# Fitting a nanobody to a HEPN domain

Let us begin with a glutamate. It sits on a helix of our target, a HEPN domain-containing protein from Euryarchaeota, and our starting nanobody cradles it in the backbone of its CDR2 loop. Every structure and binding effect here is computed by a model rather than measured.

Here is the target: MGDEEILMEKAVRKLEAARTLCEHGFYGDAVSRAYYAMFFAARALLSRRNIYPKTHRGLISQFGLKFVKNGGFQKEIFDILLRAYEDREEADYGILSEIDQKEAIIIIKGALKFVEECKTFR

And here is the starting binder: EVQLVESGGGLVQPGGSLRLSCAASGFPISFGYMSWVRQAPGKGLEWIGRIGIFGFIRYNPSLQSLVTISRDNSKNTLYLQMNSLRAEDTATYYCARREFFGSGIVYWGQGTTVTVSS

Numbering runs sequentially along each chain, without an antibody scheme. Our glutamate is target Glu86, and binder Arg50 forms salt bridges with it and its neighbours Asp87 and Glu90. Further along, a target loop presents Ile95 and Leu96 to the binder's framework. Each mutant is built on the best design so far, which I call the baseline, and its mutations carry forward only if it improves the prediction.

## F101D

Binder Phe101, in CDR3, has no consistent contact with the target. Against the baseline, F101D likely ties on predicted binding.

The aspartate finds no lasting partner either, which may explain the tie, although binder Arg58 lets go of target Glu98 and Ile99.

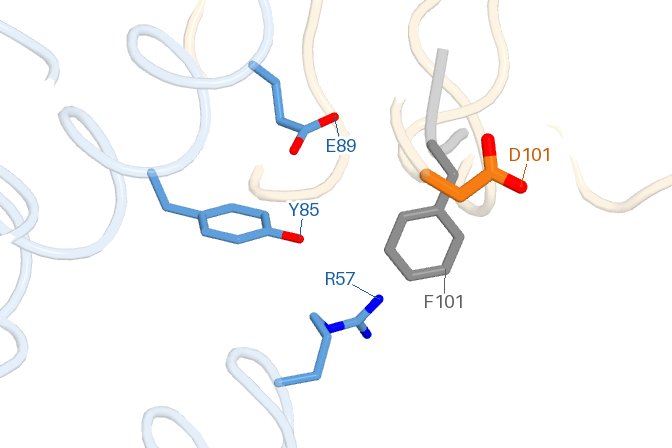
F101D near target Arg57, Tyr85 and Glu89, with the old side chain gray, the new one orange and target residues blue. These views use one predicted model apiece and draw its polar contacts as dashes; the description keeps to bonds found in a majority of the models.

## F56L, F100Y and G102R

In CDR2, Phe56 lies against target Asp79, Leu82, Arg83 and Glu86. In CDR3, Phe100 rests on target Arg57, and Gly102 grazes target Tyr93. The F56L, F100Y, G102R mutant is predicted to bind far worse.

The model cannot place it reliably, so we have no contacts to interpret and cannot single out a culprit.

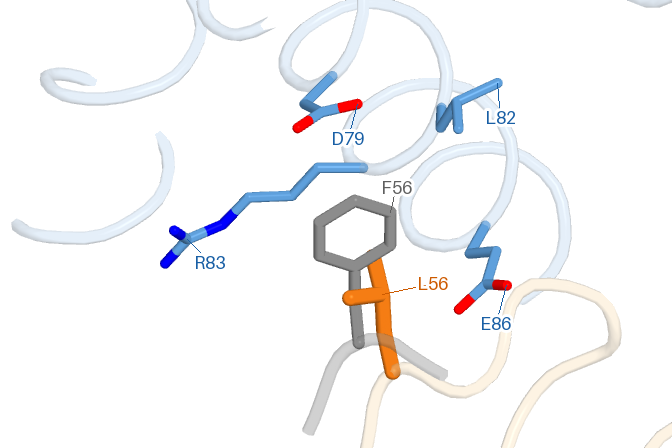
F56L beside target Asp79, Leu82, Arg83 and Glu86.

## F101D and G104S

Now F101D comes with G104S, at another CDR3 position lacking a stable contact. Predicted binding surpasses that of the baseline, and we keep both mutations.

Ser104 hydrogen bonds to the backbone of target Tyr93. Asp101 bonds to target Tyr85 and makes a backbone hydrogen bond with target Glu89, despite their like charges, while binder Phe100 leaves target Arg57. Since F101D alone ties, the serine appears to make the difference, perhaps by anchoring the loop.

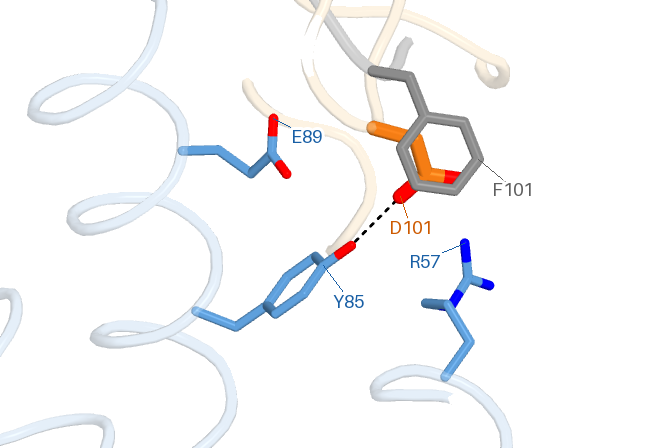
F101D with target Arg57, Tyr85 and Glu89.

## I53L, F54Y and F56Y

In CDR2, Ile53 touches target Arg57 and Tyr85, Phe54 nestles among target Ile60, Leu82, Tyr85 and Glu86, and Phe56 covers the adjoining helix surface. We modify the binder through I53L, F54Y and F56Y, and its predicted affinity falls.

Leu53 loses target Tyr85, Tyr54 keeps the old contacts, and Tyr56 trades packing against target Asp79 for a hydrogen bond to its backbone. Binder Arg58 also shifts away from target Glu98. Small changes in fit may add up, but none is isolated.

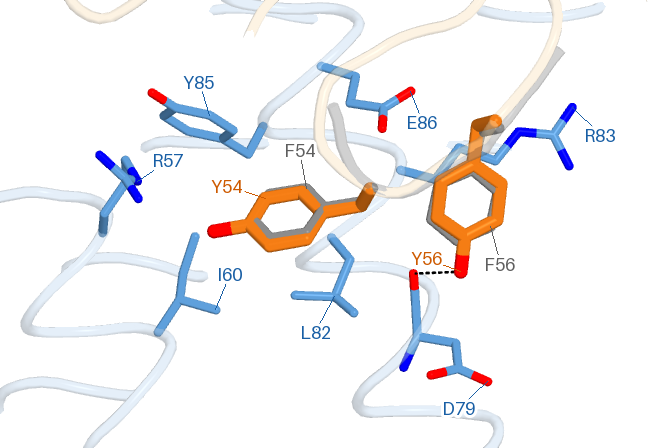
F54Y and F56Y against target Ile60, Asp79, Leu82, Tyr85 and Glu86.

## V106Y

Consider V106Y, which replaces a CDR3 valine resting on target Ile95. Relative to the baseline, computed affinity is raised, so this mutant becomes our baseline.

Tyr106 reaches both Ile95 and Leu96 of the target and hydrogen bonds to the Ile95 backbone. Tyrosine plausibly suits this loop because it offers a ring for the greasy side chains and a hydroxyl for the exposed backbone.

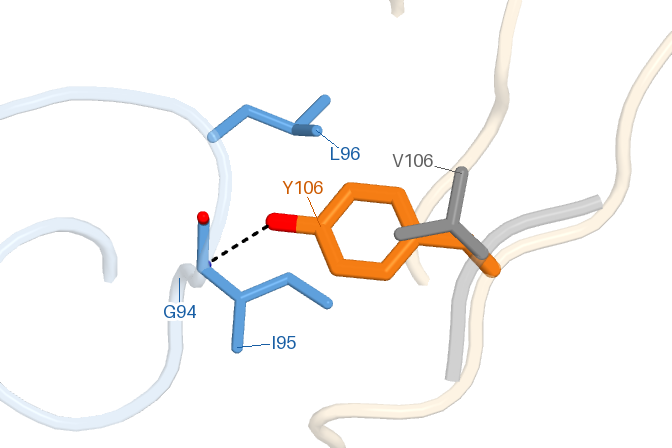
V106Y beside target Gly94, Ile95 and Leu96.

## F54H

We return to binder Phe54, seated among target Ile60, Leu82, Tyr85 and Glu86. Against the baseline, F54H likely loses on predicted binding.

Histidine keeps most of those contacts but no longer reaches Ile60. A smaller, more polar ring probably fills this largely hydrophobic patch less well.

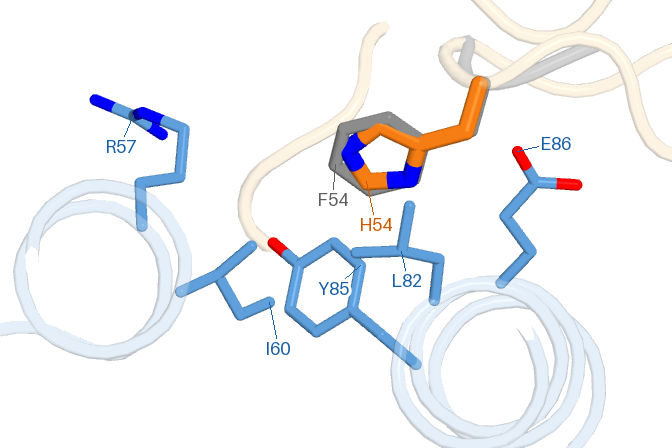
F54H among target Ile60, Leu82, Tyr85 and Glu86.

## S104T and Y106V

Binder Ser104 and Tyr106 hold the target backbone at Tyr93 and Ile95, respectively. The S104T, Y106V mutant is expected to bind far worse.

Both hydrogen bonds disappear: Thr104 only brushes target Tyr93, and Val106 retains just the packing against target Ile95. Valine gives back the previous gain, and threonine's extra methyl may keep its hydroxyl from sitting where serine's does.

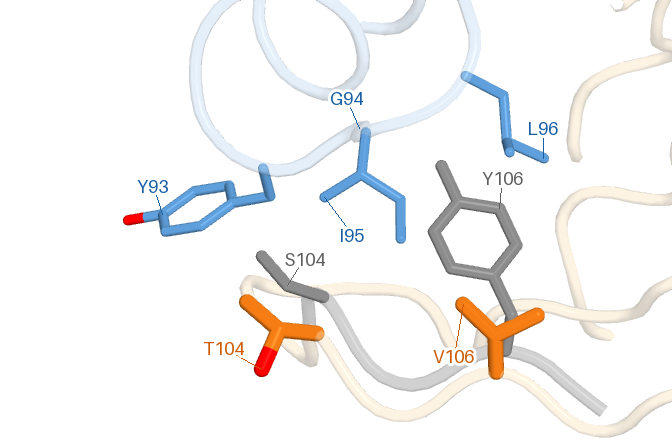
Y106V and S104T along target Tyr93, Gly94, Ile95 and Leu96.

## F54R and G55V

Binder Phe54 fills the patch by target Ile60, while its neighbour Gly55 makes a backbone hydrogen bond to target Glu86. With F54R and G55V, modelled binding trails the baseline by a wide margin.

Arg54 keeps its backbone bond but packs only against target Leu82, and Val55 loses steady contact. Binder Arg50 also loses its salt bridges to target Glu86 and Glu90. Either a charge in the hydrophobic patch or a branched residue replacing flexible glycine could unsettle the loop.

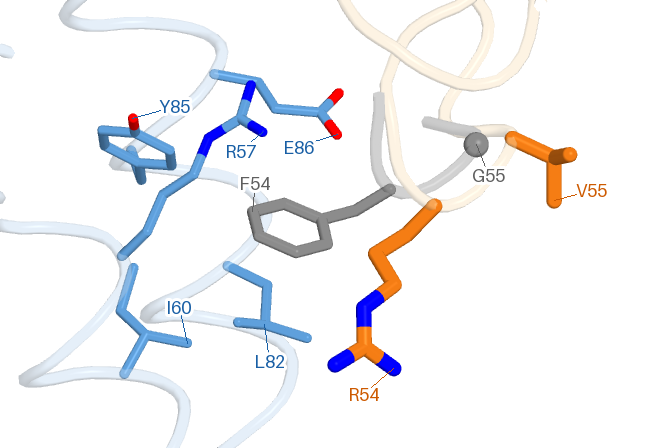
F54R and G55V near target Ile60, Leu82, Tyr85 and Glu86.

## Y33F, R58K and S104G

In CDR1, Tyr33 touches target Glu86 and Glu89. In CDR2, Arg58 pairs with target Glu90, bonds to the Glu98 backbone and lies against Ile99 and Glu103. Binder Ser104 holds target Tyr93. Through Y33F, R58K and S104G, predicted affinity falls.

Phe33 keeps its packing and adds target Glu90, but Lys58 retains only the salt bridge, and Gly104 loses the hydrogen bond. Lysine seems to supply arginine's charge without its broad bonding surface, though the blame may be shared.

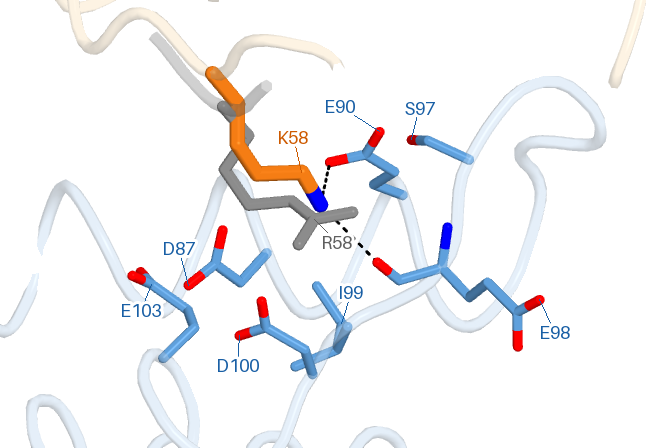
R58K near target Glu90, Glu98, Ile99 and Glu103.

## S35R

Consider S35R, at a CDR1 serine that just grazes target Leu96. Relative to the baseline, computed affinity is sharply lowered.

Arg35 meets Leu96 and forms a salt bridge with target Glu90, which sounds attractive. But binder Arg50 and Arg58 both lose their bridges to that glutamate, while binder Arg98 gains one. The newcomer apparently disrupts a charge network that is already well supplied.

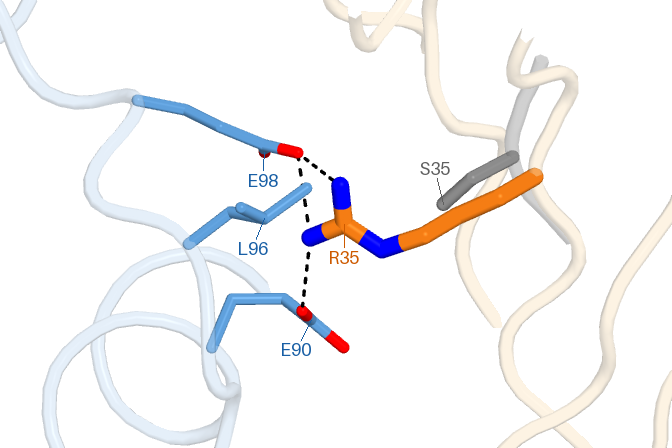
S35R beside target Glu90, Leu96 and Glu98.

## I53L and F100N

Binder Ile53 leans on target Arg57 and Tyr85, while binder Phe100 only skims target Arg57 and Glu89. Against the baseline, I53L with F100N likely ties on predicted binding, so neither is kept.

Leu53 loses the packing but preserves its backbone bond to target Glu86, and Asn100 makes only glancing contact. These side chains may matter little here, or their effects may cancel.

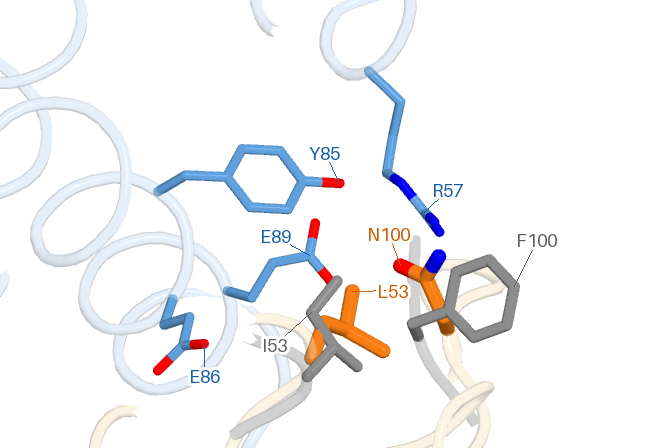
I53L and F100N near target Arg57, Tyr85, Glu86 and Glu89.

## I53Y, F56E and D101F

Binder Ile53 and Phe56 flank target Glu86, and binder Asp101 now pairs with target Arg57 besides bonding to Tyr85 and Glu89. The I53Y, F56E, D101F mutant is predicted to bind far worse.

No trustworthy arrangement of the complex emerges, so we can only speculate. A glutamate at binder position 56 could be repelled by target Asp79 and Glu86, and phenylalanine cannot replace the aspartate's salt bridge.

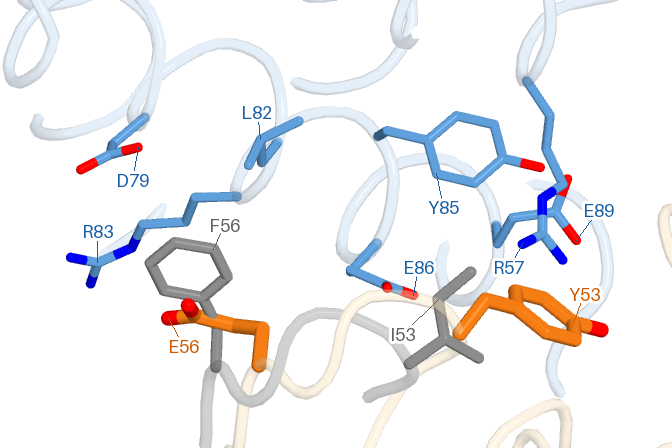
F56E and I53Y with target Arg57, Asp79, Leu82, Tyr85 and Glu86.

## R98A, S104A and Y106S

In CDR3, Arg98 pairs with target Glu89 and lies against Tyr93, while binder Ser104 and Tyr106 grip the target backbone. With R98A, S104A and Y106S, modelled binding trails that of the baseline.

Ala98 still touches target Tyr93 but has no charge to offer. Ala104 has no steady partner, and Ser106 scarcely reaches target Ile95. Trimming these side chains together probably loosens CDR3.

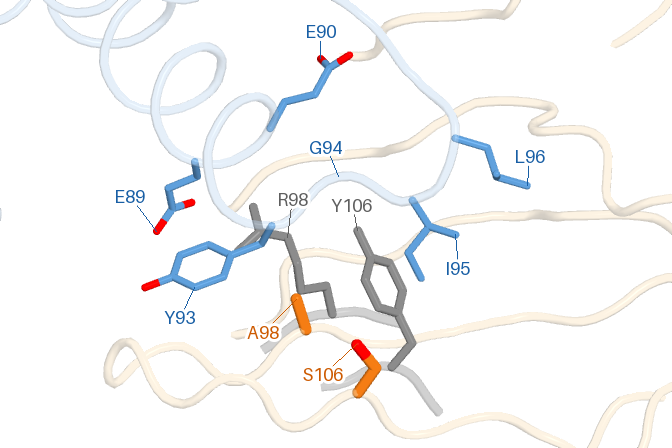
R98A and Y106S near target Glu89, Tyr93, Ile95 and Leu96.

## F54Y, F100N and D101P

Binder Phe54 occupies its hydrophobic patch, Phe100 hardly meets the target, and Asp101 engages target Arg57, Tyr85 and Glu89. We modify the binder through F54Y, F100N and D101P, and its predicted affinity rises. All three enter the baseline.

Tyr54 preserves the phenylalanine's contacts. Pro101 gives up the aspartate's bonds, but Asn100 now rests against target Tyr85 and hydrogen bonds to it. Proline may stiffen the loop helpfully, though we cannot credit any single mutation.

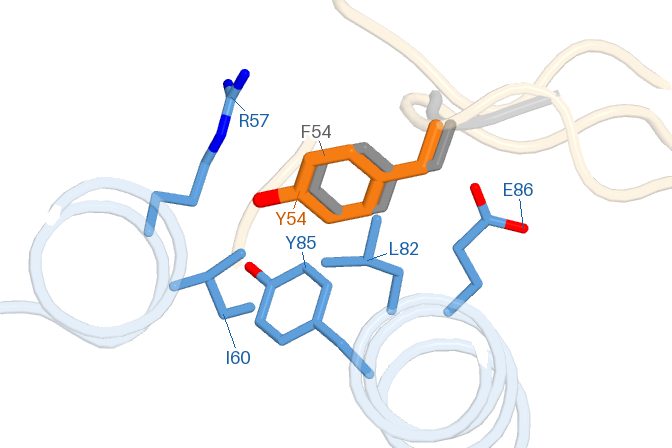
F54Y among target Ile60, Leu82, Tyr85 and Glu86.

## P101D

Consider P101D, replacing a proline in light contact with target Tyr85 and Glu89. Computed affinity is neither clearly raised nor lowered, and proline stays.

This time Asp101 finds no stable partner, and binder Asn100 loses its packing against target Tyr85. The tie suggests that the preceding gain does not depend on proline.

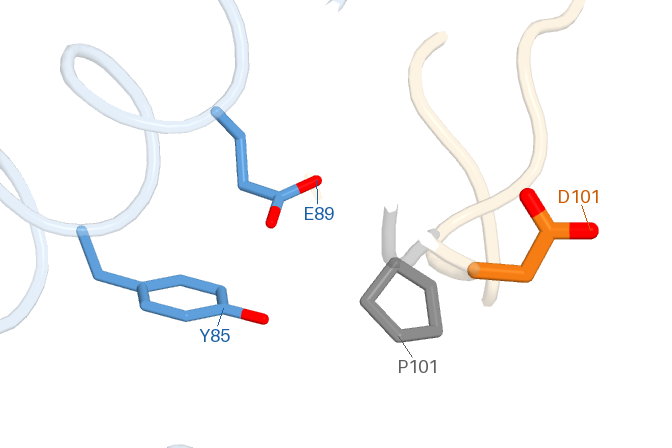
P101D beside target Tyr85 and Glu89.

## S104W

Binder Ser104 still hydrogen bonds to the backbone of target Tyr93. Against the baseline, S104W likely loses on predicted binding.

For all its size, tryptophan merely brushes Tyr93, and the bond is gone. Glycine, alanine and threonine also lack that bond, so the position seems to suit a small, unbranched side chain with a hydroxyl.

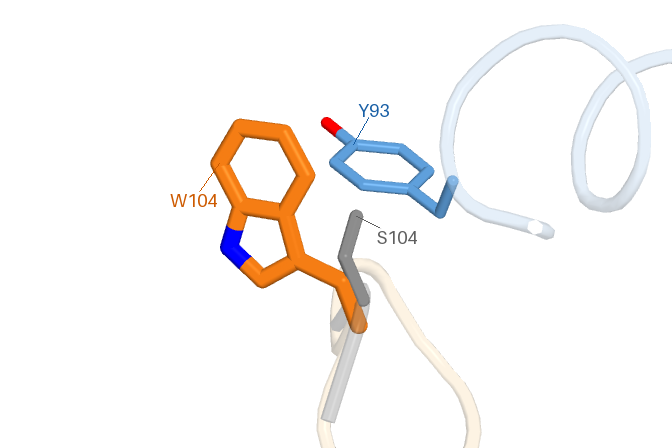
S104W next to target Tyr93.

## R50Y, F56L and R58E

In CDR2, Arg50 bridges to target Glu86, Asp87 and Glu90. Binder Arg58 shares Glu90, and binder Phe56 covers the helix around target Leu82. The R50Y, F56L, R58E mutant is expected to bind far worse.

The model finds no convincing placement. Removing positive charges and adding a negative one opposite an acidic surface is a plausible cause, and losing the aromatic ring may contribute.

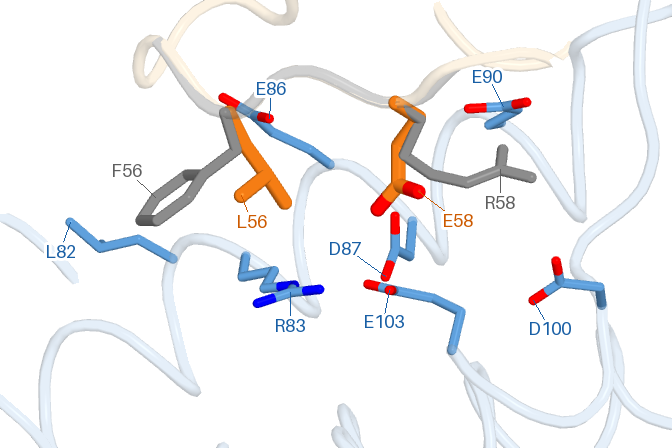
R58E and F56L, laid onto the baseline's pose, near target Leu82, Glu86, Asp87, Glu90 and Glu103.

## F31S, N100P and P101D

In CDR1, Phe31 has no regular target contact. In CDR3, Asn100 bonds to target Tyr85, which binder Pro101 only skims. With F31S, N100P and P101D, predicted binding surpasses that of the baseline, and we keep all three.

Ser31 stays off the interface, and Pro100 hardly touches it. Asp101, however, regains its salt bridge to target Arg57 and its bonds to Tyr85 and Glu89, and binder Tyr33 adds a hydrogen bond to target Glu89. Because P101D alone ties, its companions seem to matter, perhaps with Pro100 orienting the aspartate.

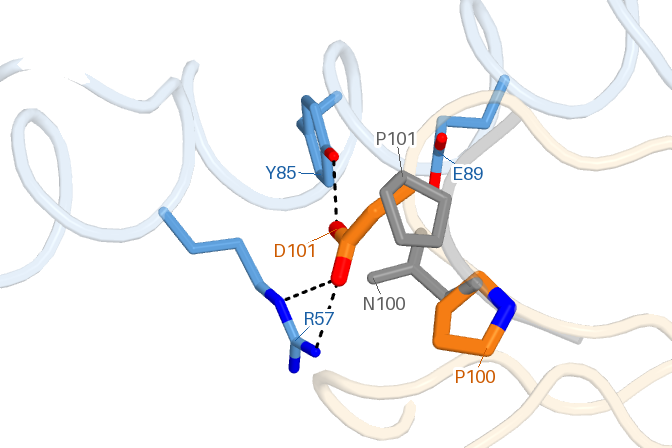
P101D and N100P with target Arg57, Tyr85 and Glu89.

## Y54E and R98K

Binder Tyr54 sits among target Ile60, Leu82, Tyr85 and Glu86, while binder Arg98 now touches only target Gly94. Through Y54E and R98K, predicted affinity falls steeply.

Glu54 keeps contact only with target Glu86, another acid, and neighbouring binder Ile53 loses its packing. Lys98 gains a salt bridge to target Glu89 and contact with Tyr93, so the lost ring is the likelier cause, though it is not isolated.

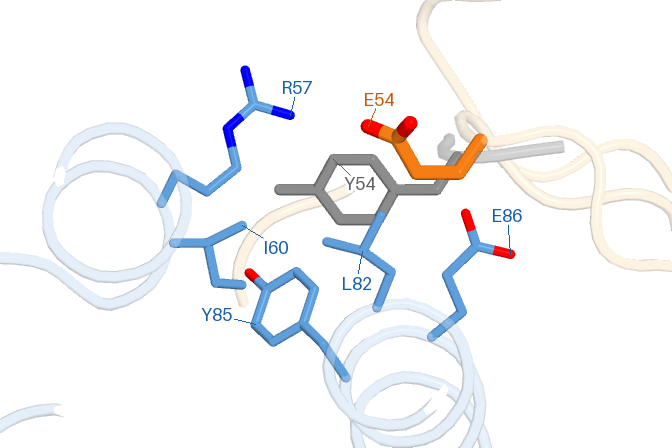
Y54E among target Arg57, Ile60, Leu82, Tyr85 and Glu86.

## What this target wants

The best design overall carries F31S, F54Y, F100P, F101D, G104S and V106Y relative to the start. It is predicted to bind far better than the starting binder, and its interface is modelled with confidence.

Here is its sequence: EVQLVESGGGLVQPGGSLRLSCAASGFPISSGYMSWVRQAPGKGLEWIGRIGIYGFIRYNPSLQSLVTISRDNSKNTLYLQMNSLRAEDTATYYCARREPDGSSIYYWGQGTTVTVSS

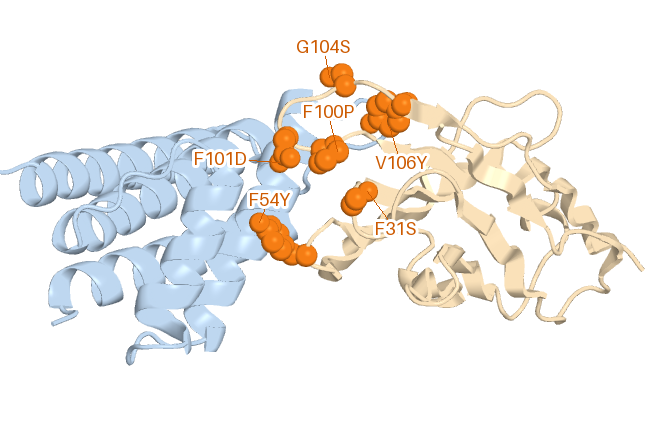
The whole final complex, with the target pale blue, the binder pale orange and side chains that differ from the start as orange spheres.

So what should you take away? The predictions favor a CDR2 whose backbone, from 53 to 56, cradles target Glu86, with phenylalanine or tyrosine at binder position 54 reaching target Ile60. They also favor keeping binder Gly55 and Phe56, with Arg50 and Arg58 facing the acidic helix, although these positions change only alongside others.

In CDR3, they favor serine at 104 and tyrosine at 106 to hold the target backbone at Tyr93 and Ile95, while framework Val37, Trp47 and Trp108 surround target Leu96. An aspartate at binder position 101 can engage target Arg57 and Tyr85, but only in some loop settings.

They disfavor histidine or charged residues at binder position 54, bulk at 104, and an extra arginine at 35. Even against an acidic target, ask which contacts a new salt bridge would displace before you count it as a gain.